# Substitutions in a minibinder against a Tilletia dioxygenase-domain protein

The target is the extradiol ring-cleavage dioxygenase class III enzyme subunit B domain-containing protein from Tilletia.

Target sequence: MTVASANQTQSRAPVYFIAHGGPPTLFDTAHPAHKHWTRWGAEVQDQIKHDHIKGIVFVSAHWQAELGSSKNPHQVQINTDESNPLVYDYYNFPAHFYKLQFTSHNPRPFSDRVAHTLRTHGFDVEPTKRGLDHGVFIPLKAAFHNVLPPDSPHPKPVSSHDSGRDGLPSNIPLVQISLPSELIAGQAAAQASIDLGRALRSLRDQQIAIVLGGQPVHNLRSFMTTMRSGALPDPSTGLYRPEPFATAFSHALSEAILSSRSSSASSAGNDDDDDEQAAKLEKERDGKLLALLLRPEWKLAHPTDEHFLPLAVAVGASYPSDPVVEDTPVAEGGMAWNMYRFG

Starting binder sequence: FSYSNKISAPPNEDNEDFTDEDMEDVLEDIEKATEEWKETLEDMGKESDDVNAWYFFSQLKKFQLKLVPVQKKYNVTIEQEILSADVDENVTW

Predicted starting complex, target first:
Amino acid sequence: MTVASANQTQSRAPVYFIAHGGPPTLFDTAHPAHKHWTRWGAEVQDQIKHDHIKGIVFVSAHWQAELGSSKNPHQVQINTDESNPLVYDYYNFPAHFYKLQFTSHNPRPFSDRVAHTLRTHGFDVEPTKRGLDHGVFIPLKAAFHNVLPPDSPHPKPVSSHDSGRDGLPSNIPLVQISLPSELIAGQAAAQASIDLGRALRSLRDQQIAIVLGGQPVHNLRSFMTTMRSGALPDPSTGLYRPEPFATAFSHALSEAILSSRSSSASSAGNDDDDDEQAAKLEKERDGKLLALLLRPEWKLAHPTDEHFLPLAVAVGASYPSDPVVEDTPVAEGGMAWNMYRFG
Amino acid sequence: FSYSNKISAPPNEDNEDFTDEDMEDVLEDIEKATEEWKETLEDMGKESDDVNAWYFFSQLKKFQLKLVPVQKKYNVTIEQEILSADVDENVTW
Repeated sequence: MTVASANQTQSRAPVYFIAHGGPPTLFDTAHPAHKHWTRWGAEVQDQIKHDHIKGIVFVSAHWQAELGSSKNPHQVQINTDESNPLVYDYYNFPAHFYKLQFTSHNPRPFSDRVAHTLRTHGFDVEPTKRGLDHGVFIPLKAAFHNVLPPDSPHPKPVSSHDSGRDGLPSNIPLVQISLPSELIAGQAAAQASIDLGRALRSLRDQQIAIVLGGQPVHNLRSFMTTMRSGALPDPSTGLYRPEPFATAFSHALSEAILSSRSSSASSAGNDDDDDEQAAKLEKERDGKLLALLLRPEWKLAHPTDEHFLPLAVAVGASYPSDPVVEDTPVAEGGMAWNMYRFG
Repeated sequence: FSYSNKISAPPNEDNEDFTDEDMEDVLEDIEKATEEWKETLEDMGKESDDVNAWYFFSQLKKFQLKLVPVQKKYNVTIEQEILSADVDENVTW
């Protein structure tokens, strides 16, 4: 037993599921999701200050492994570009959206450590010089707004929309990892994503936070139909009326995530009984998440899987004993904004 | 891009009739609340037919949110009938 690591051992880093919005959400400071990004950023900065977070792994809905025709569910790509350049993976926005800045670093020893951890858990990991897509940098840019000191090296301002001071502290590495291949879908994709989360999970003991960017409900076409309808946002919330499928799916999703924690206090025993109980609880947790894909509103909530799969990664990276905090459990049109911290 | 505002007063057992003068006050407050957006709305009508639909509707929402206090003040419902919009709806995000 490595109980010696417990004396003076820091707490395990959290897992975050973040509804990452879209590029316009960055400028919608009144939106509840944007307000939560700001609070989340303050929390992560506090965790960094107290050495509870020393690095970040990020998985976004907007990178699925592109490994030819392979359907191996345990293959992913890892970004190895040390400068973390931004990938403006959106189209036909005003010019200033293509000049957005966010400073972070991805030292090779960090990405090598993460890749090694994944490989020891049976993953095939392909190094890839890429950068960060908008599912990563949009919420982080809001969360870490003006964090860089004004007198330190940072990008020069390039527009009135960007001070050049948004970024992670220089001692906090950030690496993005892909989801499994888009050739894998449905239940198999969700299970592969849970497996990815489980393979990342031990990094939390090294104070590496695992951040997943997606949406609990993501039907962008339905959302645009709501906005085109002409009805104004609700005066009490500032949000468009949610579609029935968005309300139904996000409520079921919330129940599946939150109820997994309540069963962890049911029994106690010796160390062998605790391990067996933990494994049983993990199987039940995974099953509750996978059951969401059997719901009648599933295809309306997620016409394509990629925005749901990060939540499956988050579930896999969590322990049944992790406290779970829900924030921003709201829906509007064909979108939902539930966000979670595990641990 | 073009639109019109459709204003309805809901039935209310506690309120008196909604008059033409009440409507004039609503319309004045709509104009006042949206004054800063007049140029933006004009520019949105002049943008190319390839502007991102998510961006376009995000700007429209900001404009609509300026009307929400007017709805509350007068207990009316305001709906915007979108008469035409030239946007790229084939975006994915």

All structures and binding outcomes described here come from a model, and none has been measured.

## 1. W54Y+Y55D

With W54Y+Y55D, predicted affinity falls far below that of the starting design. The binder's Trp54 had rested against target Pro24, Phe93, Leu220, Phe223 and Met227, and its Tyr55 against target Phe93, Pro94 and Phe97. The model cannot place the variant reliably. A smaller ring and a carboxylate probably suit this nonpolar surface poorly.

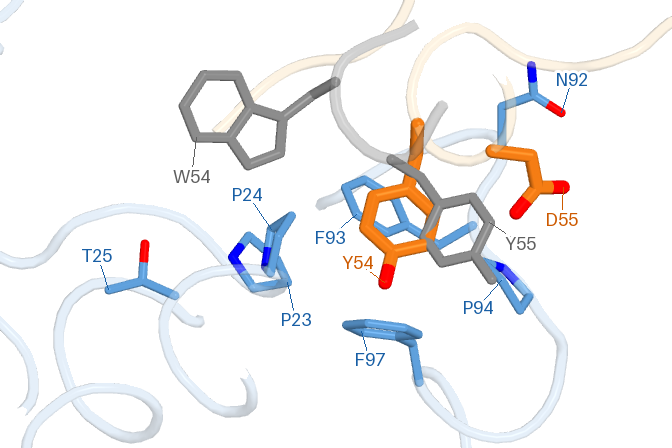
W54Y+Y55D near target Pro24, Phe93, Pro94 and Phe97, with old side chains gray, new ones orange and target residues blue. Here and below, any dashes link polar atoms that lie close in one sampled model; the discussion ignores those that don't recur across predictions.

## 2. D50S+W54M

D50S+W54M raises predicted affinity and becomes the best design so far. Binder position 50 only grazes target Asn92, before and after. At binder position 54, methionine gives up target Pro24 and Phe93, keeps Leu220, Phe223 and Met227, and adds Met224. A flexible nonpolar chain may fit this target helix better, though neither substitution is tested alone. The binder's Trp93 also trades target His134 for Phe223 and Trp337.

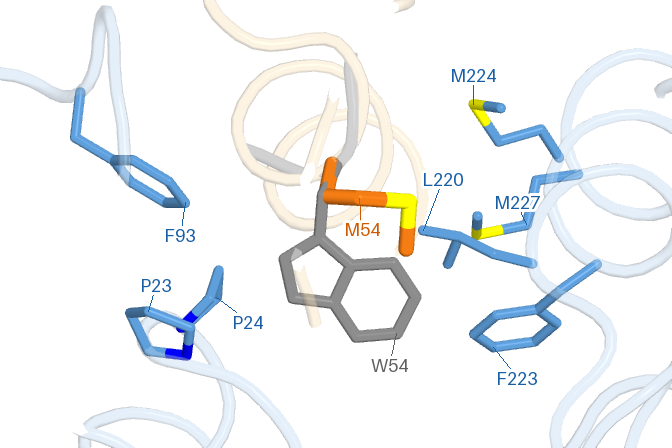
W54M among target Pro24, Phe93, Leu220, Phe223, Met224 and Met227.

## 3. L65I+E89S

By the model, L65I+E89S is less likely to bind than the best design so far. Serine at binder loop position 89 loses glutamate's salt bridge to target Arg228 and its packing against Met224. Binder Ile65 keeps target Pro233 but misses Gly238. The lost charge pair is a plausible cause, although the reduced packing may contribute.

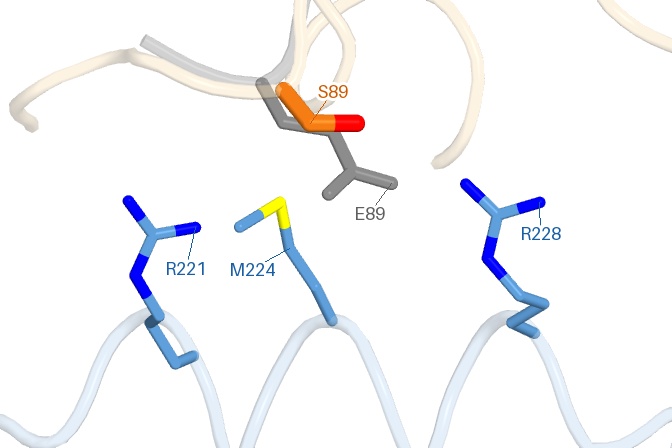
E89S beside target Arg221, Met224 and Arg228.

## 4. N52W+E79N

Predicted affinity drops sharply for N52W+E79N. Binder Asn52 had hydrogen-bonded to the backbone of target Tyr91 and Asn92, whereas tryptophan only leans on target Pro94. Binder Asn79 makes closer contact with target Gly230 than glutamate did. The likely problem is that a bulky ring cannot reproduce asparagine's close polar fit between the two loops.

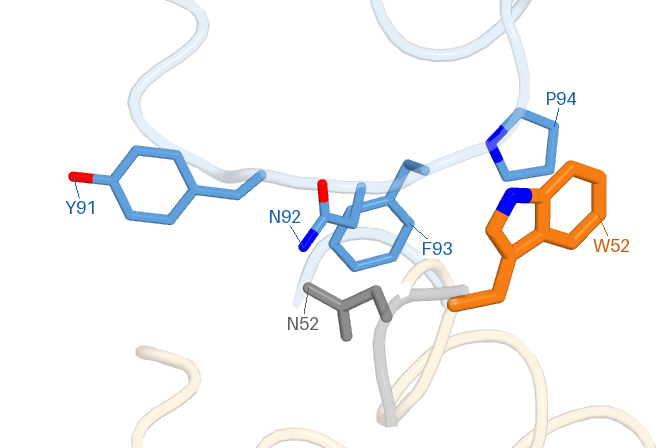
N52W next to target Tyr91, Asn92, Phe93 and Pro94.

## 5. A53S+L67F

A53S+L67F lowers predicted affinity. Binder position 53 still only brushes target Met224, and binder position 67 still meets target Leu232, so the direct contacts do not explain the result. Elsewhere, the binder's Val68, Ile82 and Trp93 lose target Leu232, Arg228 and Trp337, respectively, which may reflect a shifted fit.

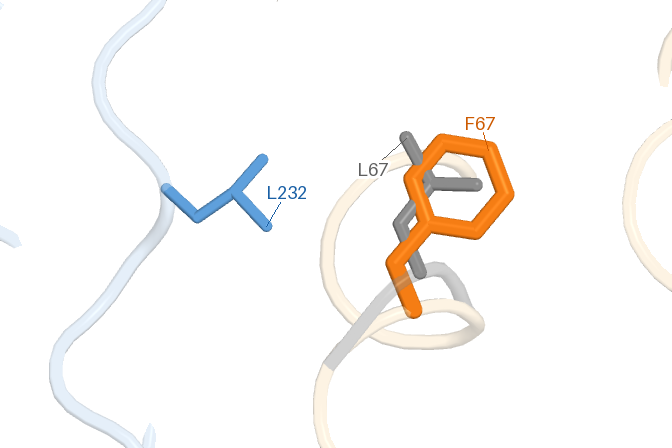
L67F beside target Leu232.

## 6. A53F+L65F+L67V

The model finds A53F+L65F+L67V much less likely to bind. On the binder's second helix, Phe53 reaches target Met224 and Met227, Phe65 exchanges target Gly238 for Pro235, and Val67 keeps target Leu232. However, binder Met54 and Phe57 both lose target Met224, and binder Lys61 switches its salt bridge from target Glu332 to Asp28. The added rings may displace neighbours that already fit well.

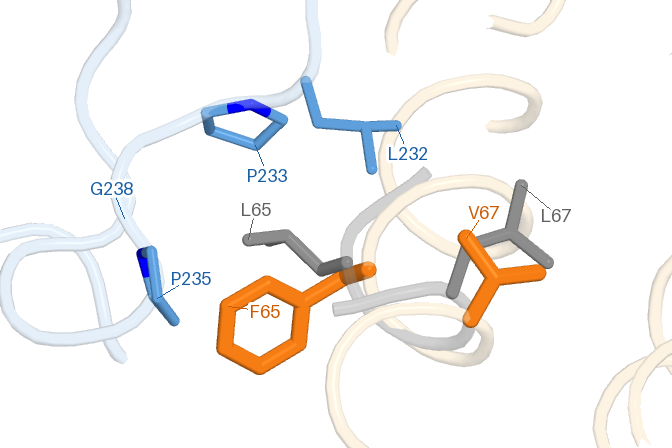
L65F+L67V along target Leu232, Pro233, Pro235 and Gly238.

## 7. N52Y+F57L+V91F

N52Y+F57L+V91F brings a large fall in predicted affinity. No dependable bound arrangement emerges, so the new contacts are unknown. The substitutions remove the binder's hydrogen-bonding Asn52 and alter its Phe57 and Val91, which both lay against target Met224. As in variant 4, an aromatic residue at position 52 accompanies a steep decline, but its share is not isolated.

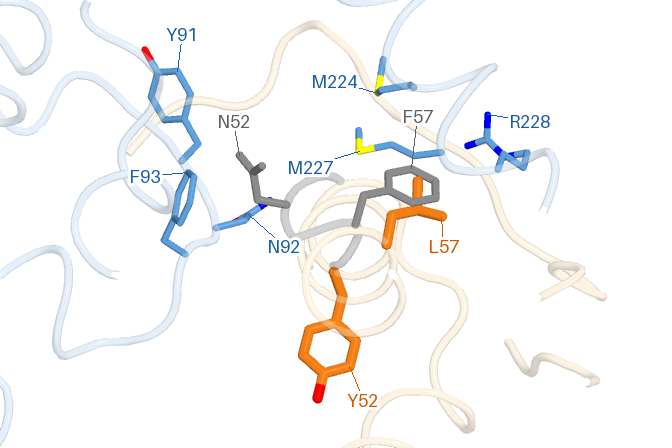
N52Y+F57L, overlaid on the earlier design's pose, near target Tyr91, Asn92, Phe93, Met224, Met227 and Arg228.

## 8. F57A+Q64E

Predicted affinity falls with F57A+Q64E. Binder Phe57 had covered target Met224, Met227 and Arg228, while alanine reaches only Met227. Binder Glu64 preserves glutamine's hydrogen bond to target Tyr240 and its contacts with Leu232 and Pro233. Losing the ring seems the likelier cost, though a charge beside nonpolar residues could also hurt.

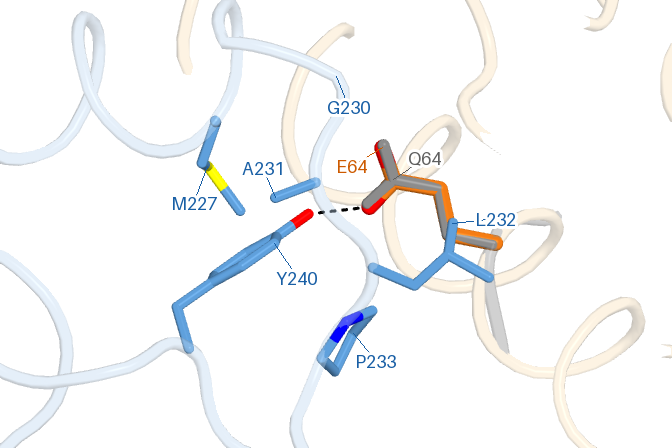
Q64E near target Leu232, Pro233 and Tyr240.

## 9. Q80L+T92S

Q80L+T92S is more likely to bind, by the model, and both substitutions are carried forward. Leucine at binder strand position 80 loses a backbone hydrogen bond to target Gly230 and only skims Ser229 and Gly230. Binder position 92 remains marginal to the interface. Binder Gln64 gains packing against target Tyr240, but the contacts offer no clear explanation for the improvement.

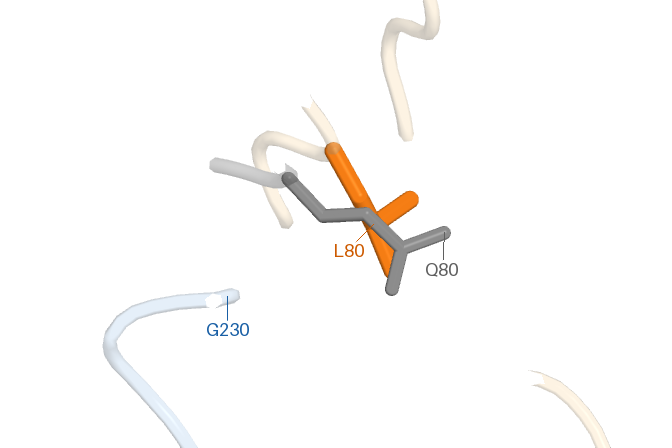
Q80L beside target Gly230.

## 10. A85L+E89D

For A85L+E89D, predicted affinity falls below the best design so far. Binder Leu85 reaches target Arg228, where alanine had no lasting contact. Binder Asp89 retains the salt bridge to that arginine but loses target Met224, and binder Val68 loses target Leu232. These losses may outweigh the new packing.

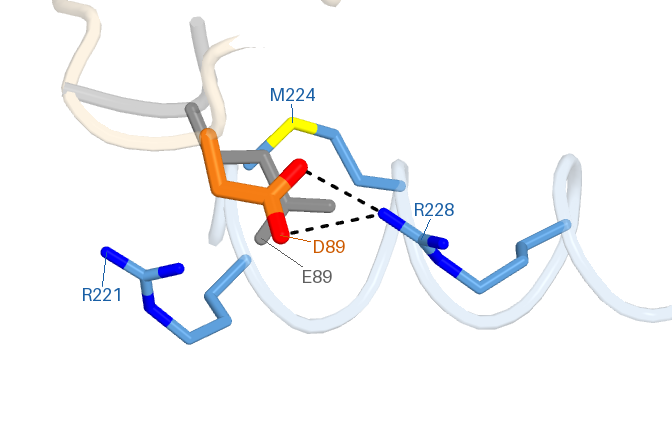
E89D near target Arg221, Met224 and Arg228.

## 11. F57M+V68N

F57M+V68N makes binding less likely in the model. Binder Met57 spreads over target Leu220, Phe223, Met224 and Met227 but leaves Arg228, while binder Met54 loses target Phe223 and Met224. The two binder methionines may be competing for one patch. Polar Asn68 in the binder also lacks valine's contact with target Leu232.

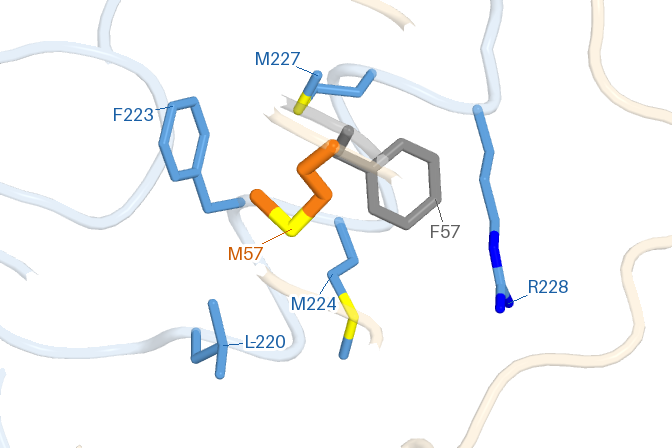
F57M against target Leu220, Phe223, Met224, Met227 and Arg228.

## 12. E42K+P69A+A85L

Predicted affinity rises with E42K+P69A+A85L, making it the best design so far. Binder Leu85 lies against target Arg228 and hydrogen-bonds to it through its own backbone, this time with binder Glu89 retained. Binder Gln64 adds a hydrogen bond to the backbone of target Gly230. Binder positions 42 and 69 make no persistent target contact, but replacing a proline could steady the second helix. Since A85L also appears in the unsuccessful variant 10, it cannot take the credit alone.

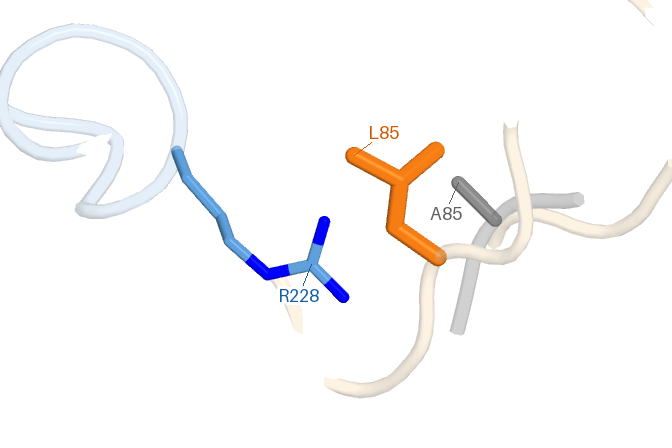
A85L beside target Arg228.

## 13. F57W+Q71E+E89F

With F57W+Q71E+E89F, predicted affinity declines. Binder Phe89 cannot form the salt bridge to target Arg228 and finds no stable partner, while binder position 71 stays peripheral. Binder Trp57 meets the same residues as phenylalanine did, but neighbouring Met54 loses target Phe223 and Met227. Both crowding and the missing charge are plausible causes.

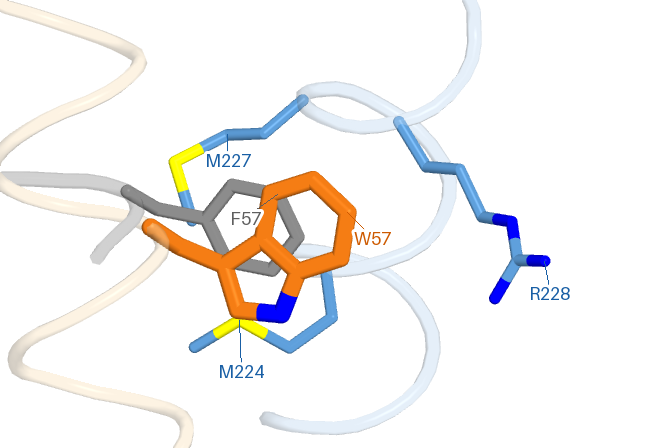
F57W against target Met224, Met227 and Arg228.

## 14. S50E+E89D

S50E+E89D leaves predicted affinity about unchanged and is not kept. Binder Glu50 gains a hydrogen bond to target Asn92, and binder Asp89 maintains the salt bridge to target Arg228. The backbone of binder Leu85 loses its hydrogen bond to that arginine, so the gain and loss may cancel.

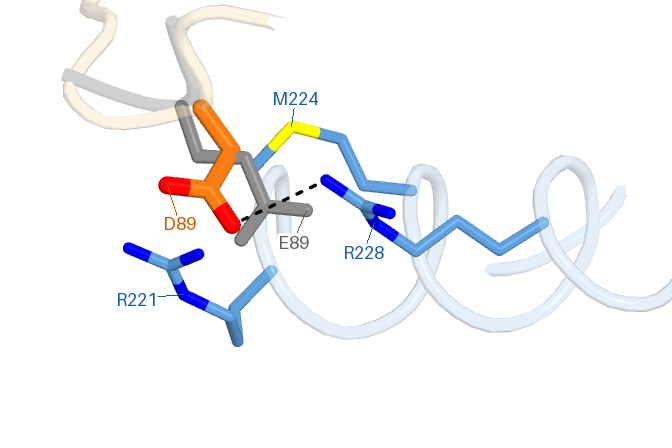
E89D with target Arg221, Met224 and Arg228.

## 15. E47Q+Q64W+V91M

By the model, E47Q+Q64W+V91M is about as likely to bind as the best design so far, which stays in place. Binder Trp64 trades hydrogen bonds with target Gly230, Ala231 and Tyr240 for one to the Pro233 backbone and packing against Pro235. Binder Gln47 bonds to the backbone of target Asn92 instead of Ala95, and binder Met91 adds target Arg221. The interface appears to rearrange without net benefit.

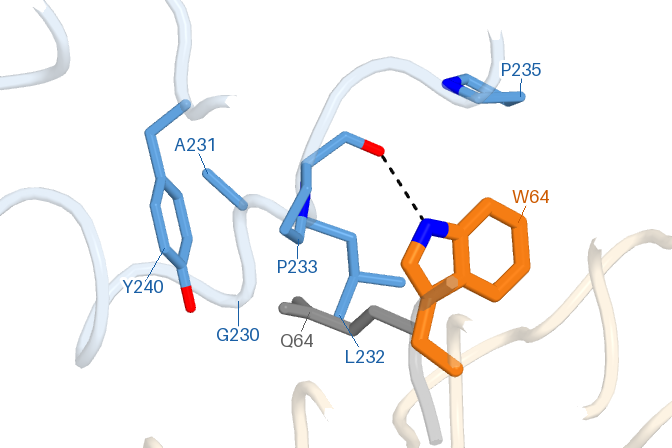
Q64W among target Gly230, Ala231, Leu232, Pro233, Pro235 and Tyr240.

## The final design and what the predictions favor

Variant 12 is the best overall, carrying E42K+D50S+W54M+P69A+Q80L+A85L+T92S. Its predicted affinity is far above that of the starting design, and the model is confident in its interface.

Final binder sequence: FSYSNKISAPPNEDNEDFTDEDMEDVLEDIEKATEEWKETLKDMGKESDSVNAMYFFSQLKKFQLKLVAVQKKYNVTIELEILSLDVDENVSW

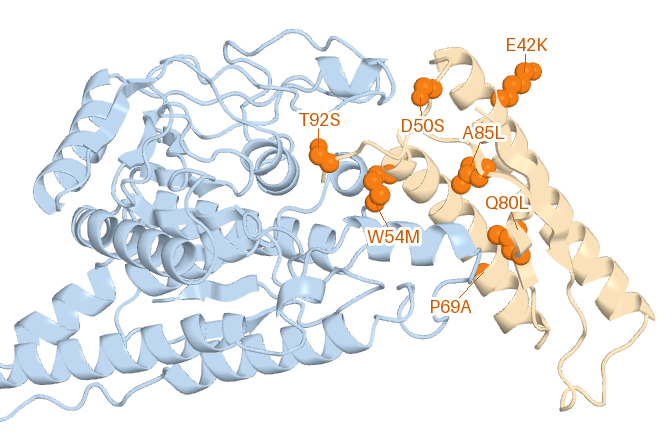
The whole final complex, with the target pale blue, the binder pale orange and side chains that differ from the start as orange spheres.

The predictions favor nonpolar side chains that share the target helix from Leu220 to Arg228 without crowding: methionine at binder position 54 and phenylalanine at 57, supported by Val91 and Trp93. Target Arg228 appears to prefer an acidic partner at binder position 89, with glutamate the safer choice and binder Ile82 and Leu85 packed alongside.

At target Tyr91 to Phe97, the favored binder keeps a small, hydrogen-bonding Asn52 and an aromatic Tyr55. Along the target loop from Gly230 to Tyr240, it uses Lys61 and Gln64 for hydrogen bonds, with the lysine also pairing with target Glu332. Its aliphatic Leu65, Leu67 and Val68 together cover target Leu232, Pro233 and Pro235.

In the binder, the predictions disfavor aromatic residues at 52, a smaller ring at 54 combined with an acid at 55, added rings at 53, 65 or 67, replacement of Phe57, and loss of the charge at 89. Each caution rests on variants with several substitutions, so the blame at any single position remains an inference.